User: The target is a bacterial reverse transcriptase domain-containing protein.

Target sequence: MENTNRVLKGVVQGGPLSPLLSNIMLDEFDMELERRGHRFVRYADDCLIFCKSKRACERVKESITLFIETVLHLKVNKDKTTIEYA

Starting minibinder: MKRKYVPFYIRTKNGRKRIKLGIEGKSLRVQLEDEDDDDEDVVNFLDSVDPEALIRFVRKALSQ

Computed backbone of the complex, before any changes:
Amino acid sequence: MENTNRVLKGVVQGGPLSPLLSNIMLDEFDMELERRGHRFVRYADDCLIFCKSKRACERVKESITLFIETVLHLKVNKDKTTIEYA
Amino acid sequence: MKRKYVPFYIRTKNGRKRIKLGIEGKSLRVQLEDEDDDDEDVVNFLDSVDPEALIRFVRKALSQ
Repeated sequence: MENTNRVLKGVVQGGPLSPLLSNIMLDEFDMELERRGHRFVRYADDCLIFCKSKRACERVKESITLFIETVLHLKVNKDKTTIEYA
Repeated sequence: MKRKYVPFYIRTKNGRKRIKLGIEGKSLRVQLEDEDDDDEDVVNFLDSVDPEALIRFVRKALSQ
């Protein structure tokens, strides 16, 4: 085992999930994050997803954006979607 | 009367949970609701994530 003490270090902070999101669409979004095994925190239409690295954050941002746009048929505000490190 | 908390949703092993988070100095404060009584999942979640990133997210929410 190479890693005995891991803290998720990268984050994807999506700005806003559309104001048109219903409780049903928020459930679908949360269930997809749960299915993928992501650690996340949601506050209203903002979401913070924790990742292990910058590369993981980039993959998650792209994949989640695609899910939102193709499966949920919503638009992601790319100007408010950022990747931050501690 | 300076305790200010806002609600967040997190995901744990037992599903989605609503918790209240606040900032006191440089520390994250958690207010657990009695309806669950199971705070082990919340502690495990908080231990598994970057606390600095979470604190910044909470500060942003508190400023709104």

Advisor: Every structure described here, and every gain, loss or lack of change in binding, is computed rather than measured.

User: The first step is D50->P, in a binder loop where D50 forms a backbone hydrogen bond with target L8. Does it push predicted affinity up or down?

Advisor: Up, and the substitution is kept. P50 gives up that bond and rests against target T4, F50 and A86. Binder S48, A53 and R56 also make new contacts with target R39, A86 and Y85, respectively. Proline may stiffen the loop in a shape that seats the following helix well.

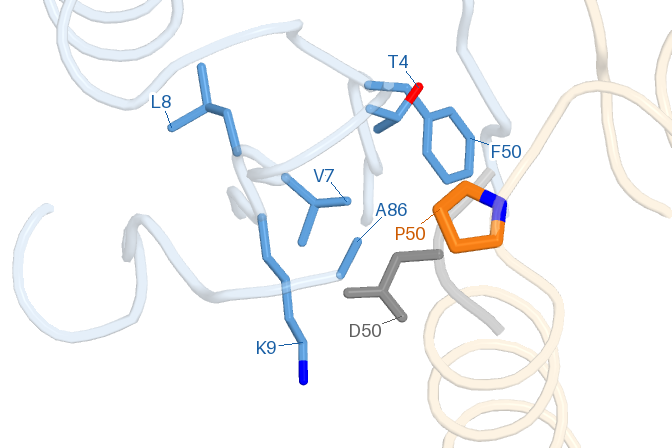
D50->P is shown with the old side chain in gray, the new one in orange, and target residues including T4, L8, F50 and A86 in blue. The close-ups each come from a single predicted structure, whose polar contacts are dashed; the text goes by what most predictions agree on, which may be fewer bonds.

User: Binder V6, in the first strand, lies against target Y43. Does computed binding rise after V6->L?

Advisor: Yes, it rises, and L6 is carried forward. Leucine touches the same tyrosine, and its longer reach probably covers the ring better. The gain comes even though binder F45 loses target V41 and binder K60 loses a salt bridge to target D46.

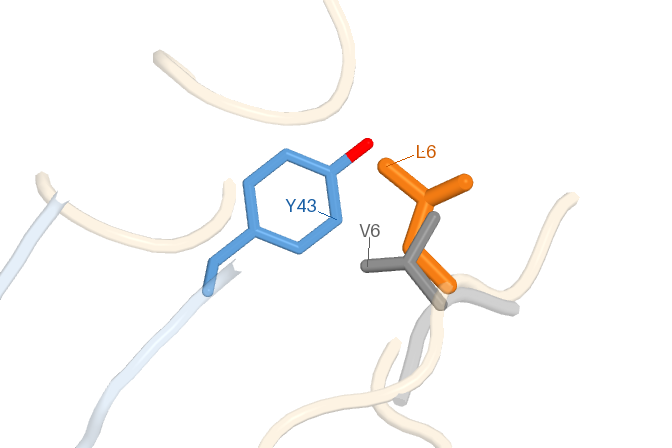
V6->L is shown beside target Y43.

User: In the binder's second helix, R56 hydrogen-bonds to the backbone of target Y85. Would R56->M strengthen the modelled grip?

Advisor: No, it is predicted to weaken it, so R56 stays. Methionine finds no lasting contact, and binder P50 and A53 lose target T4 and A86, respectively. Arginine's ability to donate a hydrogen bond may help hold this edge of the interface.

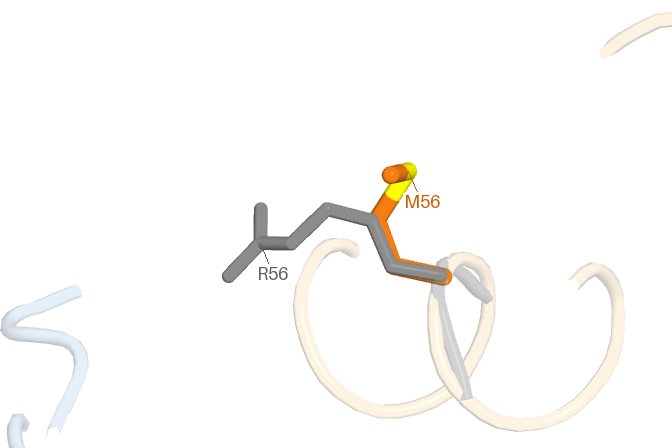
R56->M is shown with the old binder laid onto the new pose and no target residue near enough to draw.

User: Binder L6 sits against target Y43. Which way does L6->Y move the expected affinity?

Advisor: Down, so leucine remains. The new tyrosine only grazes Y43. With leucine ahead of both valine and tyrosine, the site seems to suit an aliphatic side chain with some reach and flexibility.

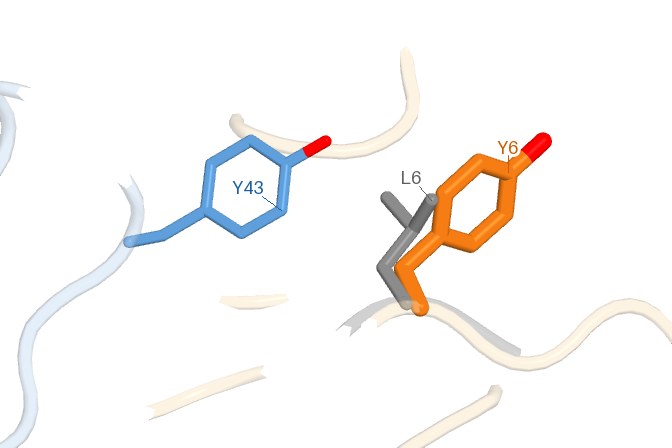
L6->Y is shown next to target Y43.

User: R16, in the binder's second strand, forms salt bridges with target D27 and D30 but lies near the positive target R42. Does predicted binding rise after R16->F?

Advisor: No, it falls. Phenylalanine lies against target D30 and F40, but the salt bridges disappear, as does the bond from binder R56 to target Y85. Pairing with the aspartates apparently outweighs any repulsion from R42.

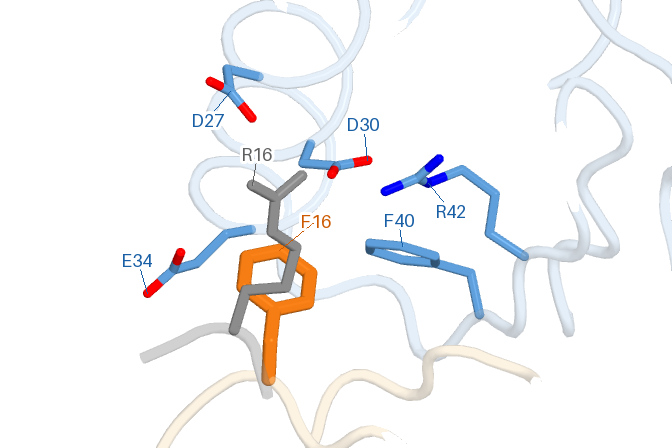
R16->F is shown with target D27, D30, E34, F40 and R42.

User: Would R16->Y, putting a more polar ring in place of those salt bridges, strengthen the grip?

Advisor: No, the modelled grip weakens, and R16 stays. Tyrosine touches target N23 and F40 instead of the aspartates. Both rings fall short, which suggests that this acidic patch prefers a positive charge.

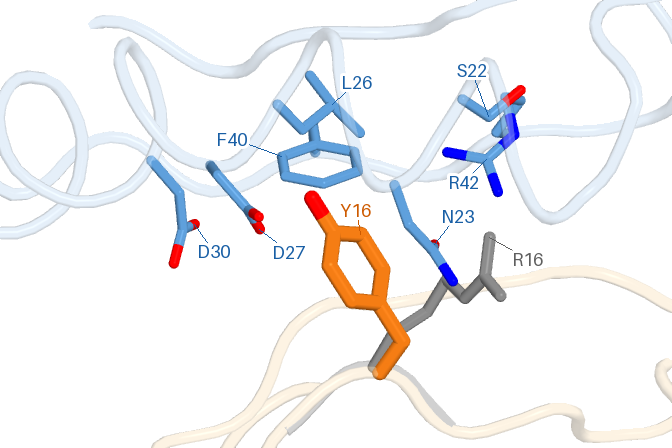
R16->Y is shown near target N23, D27, D30 and F40, with the old binder laid onto the new pose.

User: Binder R11, in the first strand, leans on target E34 and F40 and forms a salt bridge with E34. Does R11->S send affinity up or down?

Advisor: Up, by a large predicted margin, and S11 joins the best design so far. Serine hydrogen-bonds to the backbone of target H38 and F40 and still touches F40, while its own backbone bonds to target R39 and the F40 backbone. A small polar residue probably lets the binder and target strands pair closely, more than repaying the lost salt bridge.

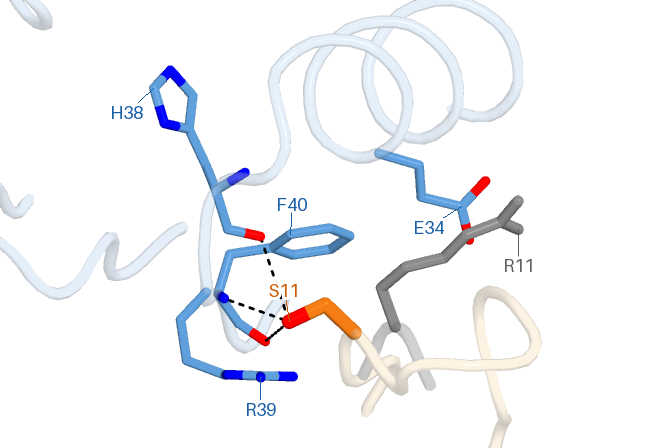
R11->S is shown with target E34, H38, R39 and F40.

User: L54, in the binder's second helix, contacts target V41. Does binding rise after L54->Y?

Advisor: No, computed binding falls sharply, so L54 is retained. Tyrosine makes no stable target contact, and binder V49 and R56 lose their hold on target R39 and Y85, respectively. The ring may be too bulky here and disturb how the helix sits.

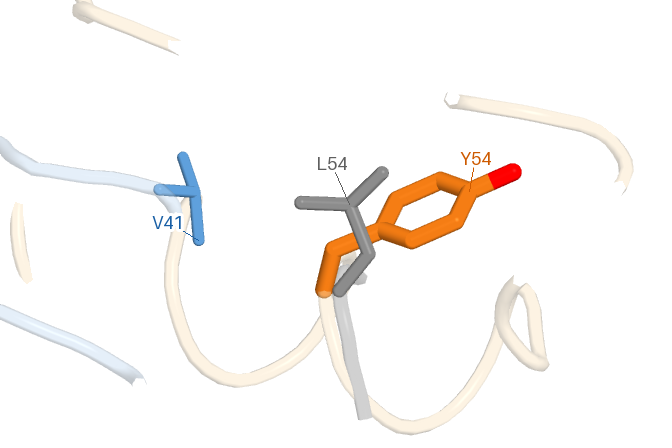
L54->Y is shown beside target V41.

User: Binder S11 hydrogen-bonds with target H38, R39 and F40. Would S11->I tighten the grip?

Advisor: No, the predicted grip is far weaker, and serine stays. Isoleucine rests on target E34 and F40 without any of those bonds. It has no hydroxyl, and its branched bulk may keep the backbones apart.

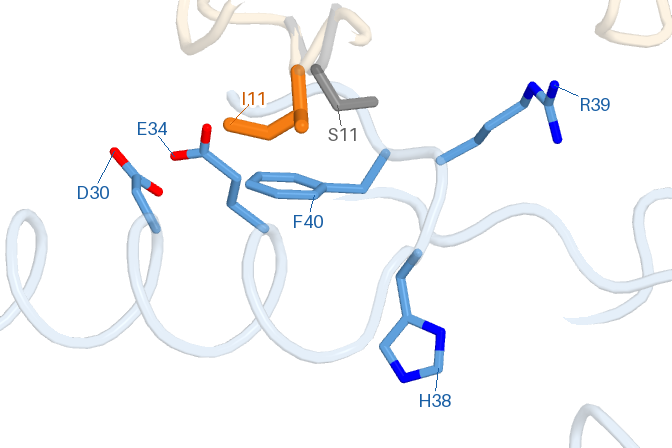
S11->I is shown with target D30, E34, H38, R39 and F40.

User: F57, in the binder's second helix, nestles among target V41, R42, Y43, D46, C47 and L48. What is your view of F57->Y: affinity up or down?

Advisor: Neither direction, it seems from the predictions, so F57 remains. Tyrosine keeps these contacts except R42 and adds hydrogen bonds to the backbone of target Y43 and D46. Those bonds may only repay the cost of taking the hydroxyl out of water.

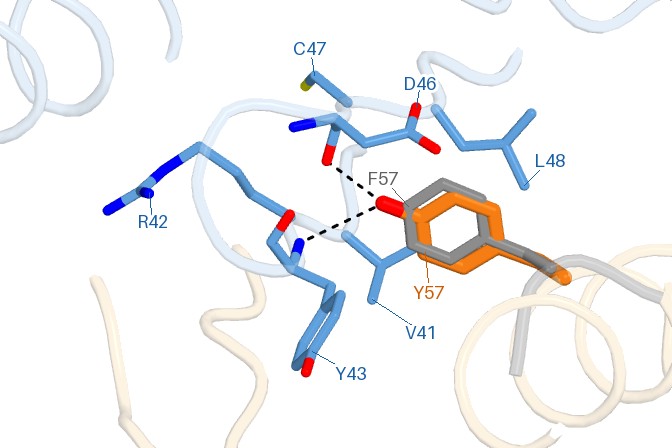
F57->Y is shown among target V41, R42, Y43, D46, C47 and L48.

User: Binder A53, in the same helix, touches target A86. Does modelled binding rise after A53->Y?

Advisor: No, it falls. Tyrosine reaches target V7, E84 and A86 and bonds to the backbone of Y85 and A86. However, binder P50 loses target T4 and A86, and binder R56 trades its Y85 bond for a salt bridge with E84. The displaced contacts appear to be worth more than the new ones.

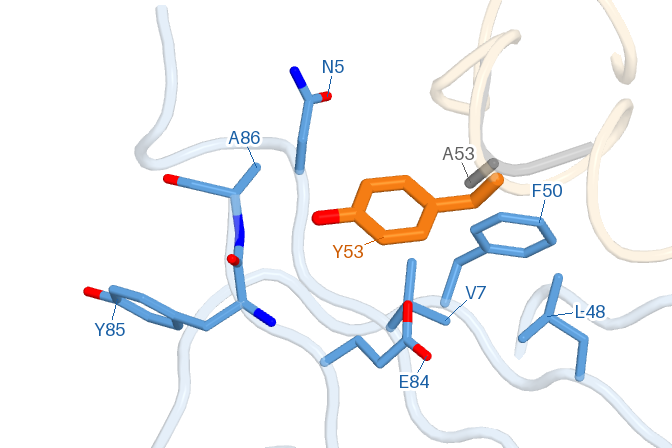
A53->Y is shown with target residues including V7, E84, Y85 and A86.

User: Would A53->K, at that same contact with target A86, give a stronger hold?

Advisor: No, the hold is expected to weaken, so alanine is kept. Lysine touches target V7, while binder P50 and R56 lose the same contacts as with tyrosine. Similar disruption from such different side chains points to size as the likely problem.

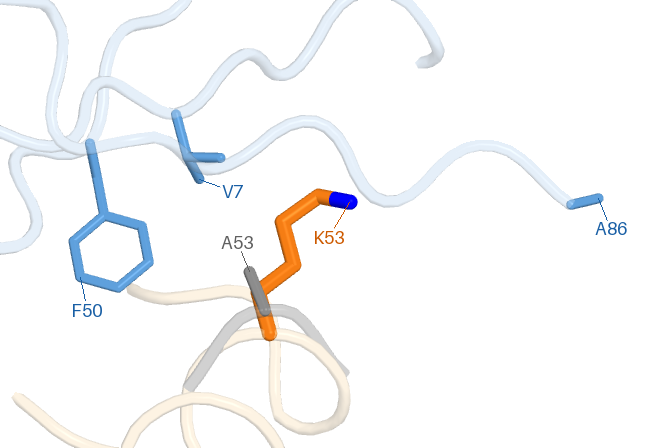
A53->K is shown with target V7, F50 and A86.

User: Binder F57 contacts target V41 through Y43 and D46 through L48. Does F57->L move predicted affinity up or down?

Advisor: Down, and it is not kept. Leucine retains target V41, D46 and L48 but misses R42, Y43 and C47, and binder R56 lets go of target Y85. The smaller side chain probably fills this site less fully than a ring.

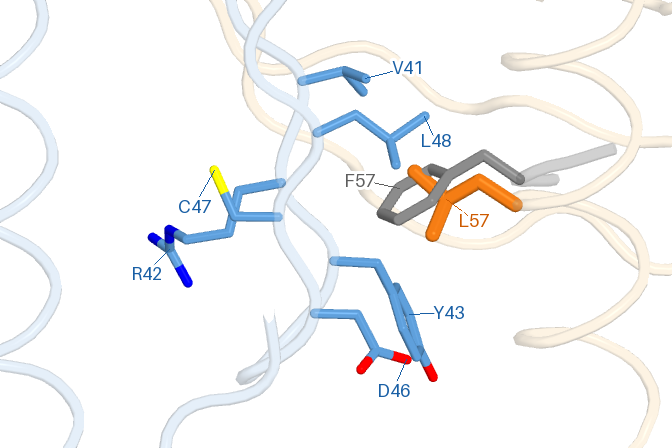
F57->L is shown among target V41, R42, Y43, D46, C47 and L48.

User: A61, late in the binder's second helix, sits against target Y43. Does binding increase with A61->F?

Advisor: No, computed binding stays flat, and A61 remains. Phenylalanine contacts target Y43 and D46, but binder F57 loses target R42 and Y43, and binder V49 loses target R39. The neighboring binder rings may be competing for the same surface.

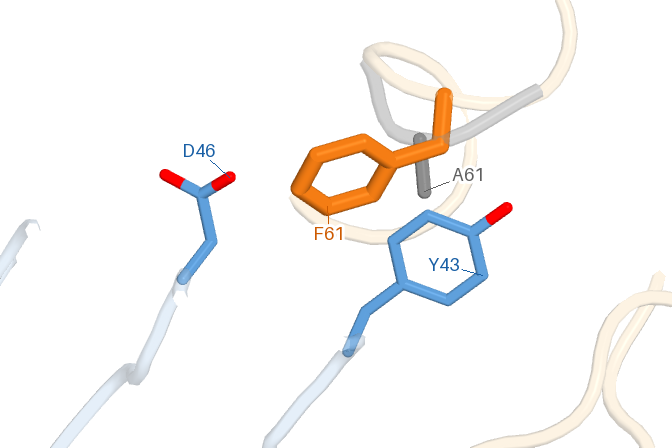
A61->F is shown beside target Y43 and D46.

User: F45, in the binder's first helix, lies on target R39 and F40. Would F45->W strengthen the grip?

Advisor: No, predicted binding stays roughly where it was, so F45 is retained. Tryptophan contacts target V41 and F50 instead, and the backbone of binder S48 bonds to target R39. This looks like an even exchange of contacts.

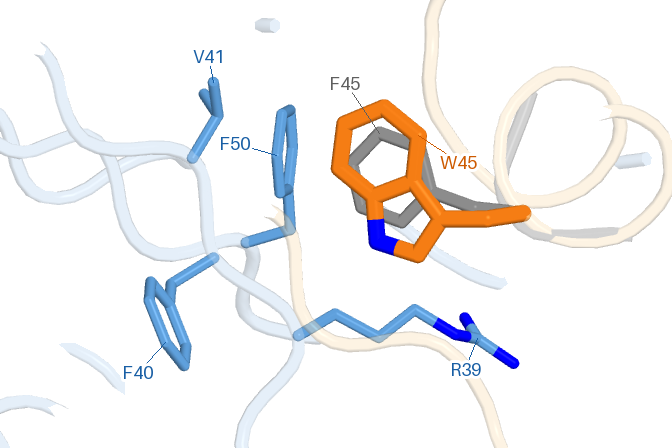
F45->W is shown with target R39, F40, V41 and F50.

User: Binder L54 touches target V41. In which direction does L54->A push the expected affinity?

Advisor: Neither, it seems, and the best design so far keeps leucine. Alanine has no persistent target contact, and binder V49 loses target R39. Tyrosine at this position shares those losses, so its large penalty more likely comes from bulk than from giving up V41.

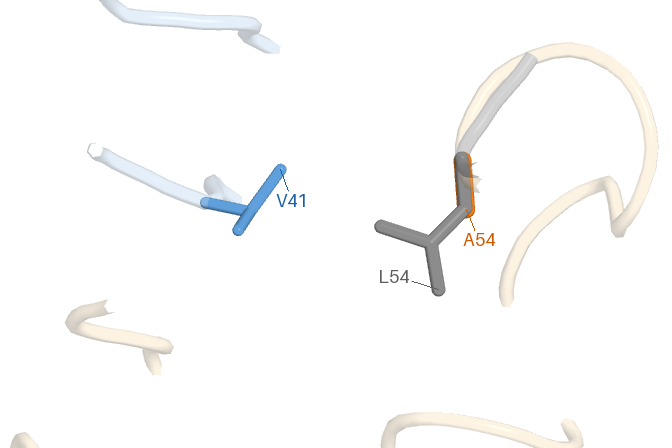
L54->A is shown next to target V41.

User: Binder F57 touches the acidic target D46 along with V41, R42, Y43, C47 and L48. Does binding rise after F57->K?

Advisor: No, modelled binding drops steeply, so F57 stays. Lysine forms a salt bridge with target D46, bonds to its backbone and still touches C47 and L48, but loses V41, R42 and Y43. Binder F45 also loses target R39. A charge pair apparently cannot replace a ring on this largely nonpolar patch.

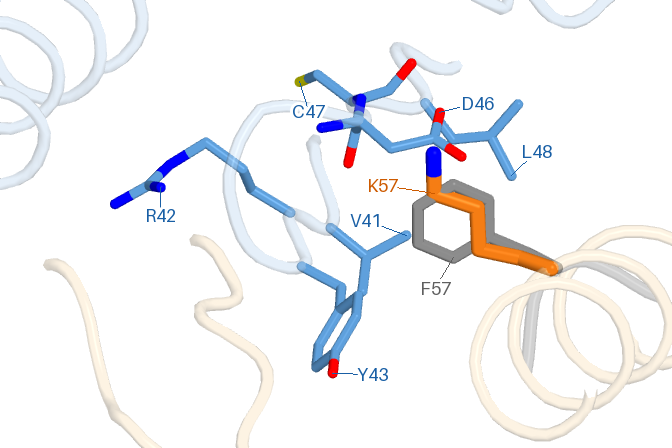
F57->K is shown among target V41, R42, Y43, D46, C47 and L48.

User: Which design is best overall?

Advisor: The one carrying D50->P + V6->L + R11->S, which is predicted to bind far better than the starting design and has a confidently modelled interface.

Its sequence: MKRKYLPFYISTKNGRKRIKLGIEGKSLRVQLEDEDDDDEDVVNFLDSVPPEALIRFVRKALSQ

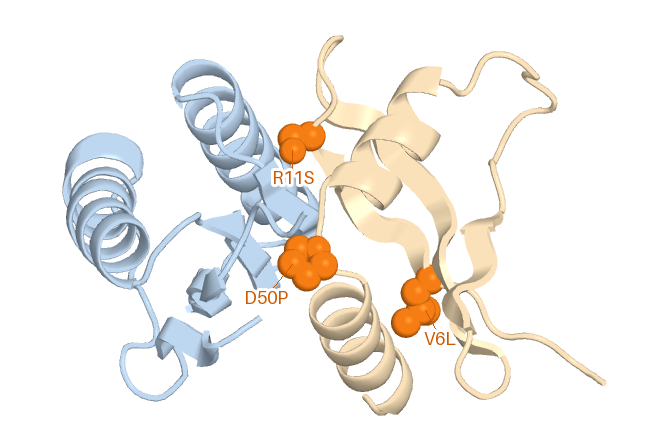
The whole final complex is shown with the target in pale blue, the binder in pale orange, and the side chains that differ from the start as orange spheres.

User: What does this target want from a binder?

Advisor: The predictions favor close backbone pairing with the target strand around F40 and R42, supplied by binder S11 and Y9. Position 11 does best with small, hydrogen-bonding serine, far ahead of arginine or isoleucine.

They also favor nonpolar cover over target V41 and Y43. Binder position 57 needs an aromatic ring, either phenylalanine or tyrosine, and position 6 prefers leucine. Binder F8 and I10 share this surface, though no step tests them.

Around the edges, the models prefer binder R16 facing target D27 and D30, binder R56 reaching the backbone of target Y85, proline at binder position 50 and a small residue at 53. Tryptophan at 45, alanine at 54 and phenylalanine at 61 are each tolerated without predicted gain.

The choices to avoid in the binder, on these predictions, are large side chains at 11 and 53, tyrosine at 6 or 54, uncharged replacements for the arginines at 16 and 56, and leucine or especially lysine in place of the ring at 57.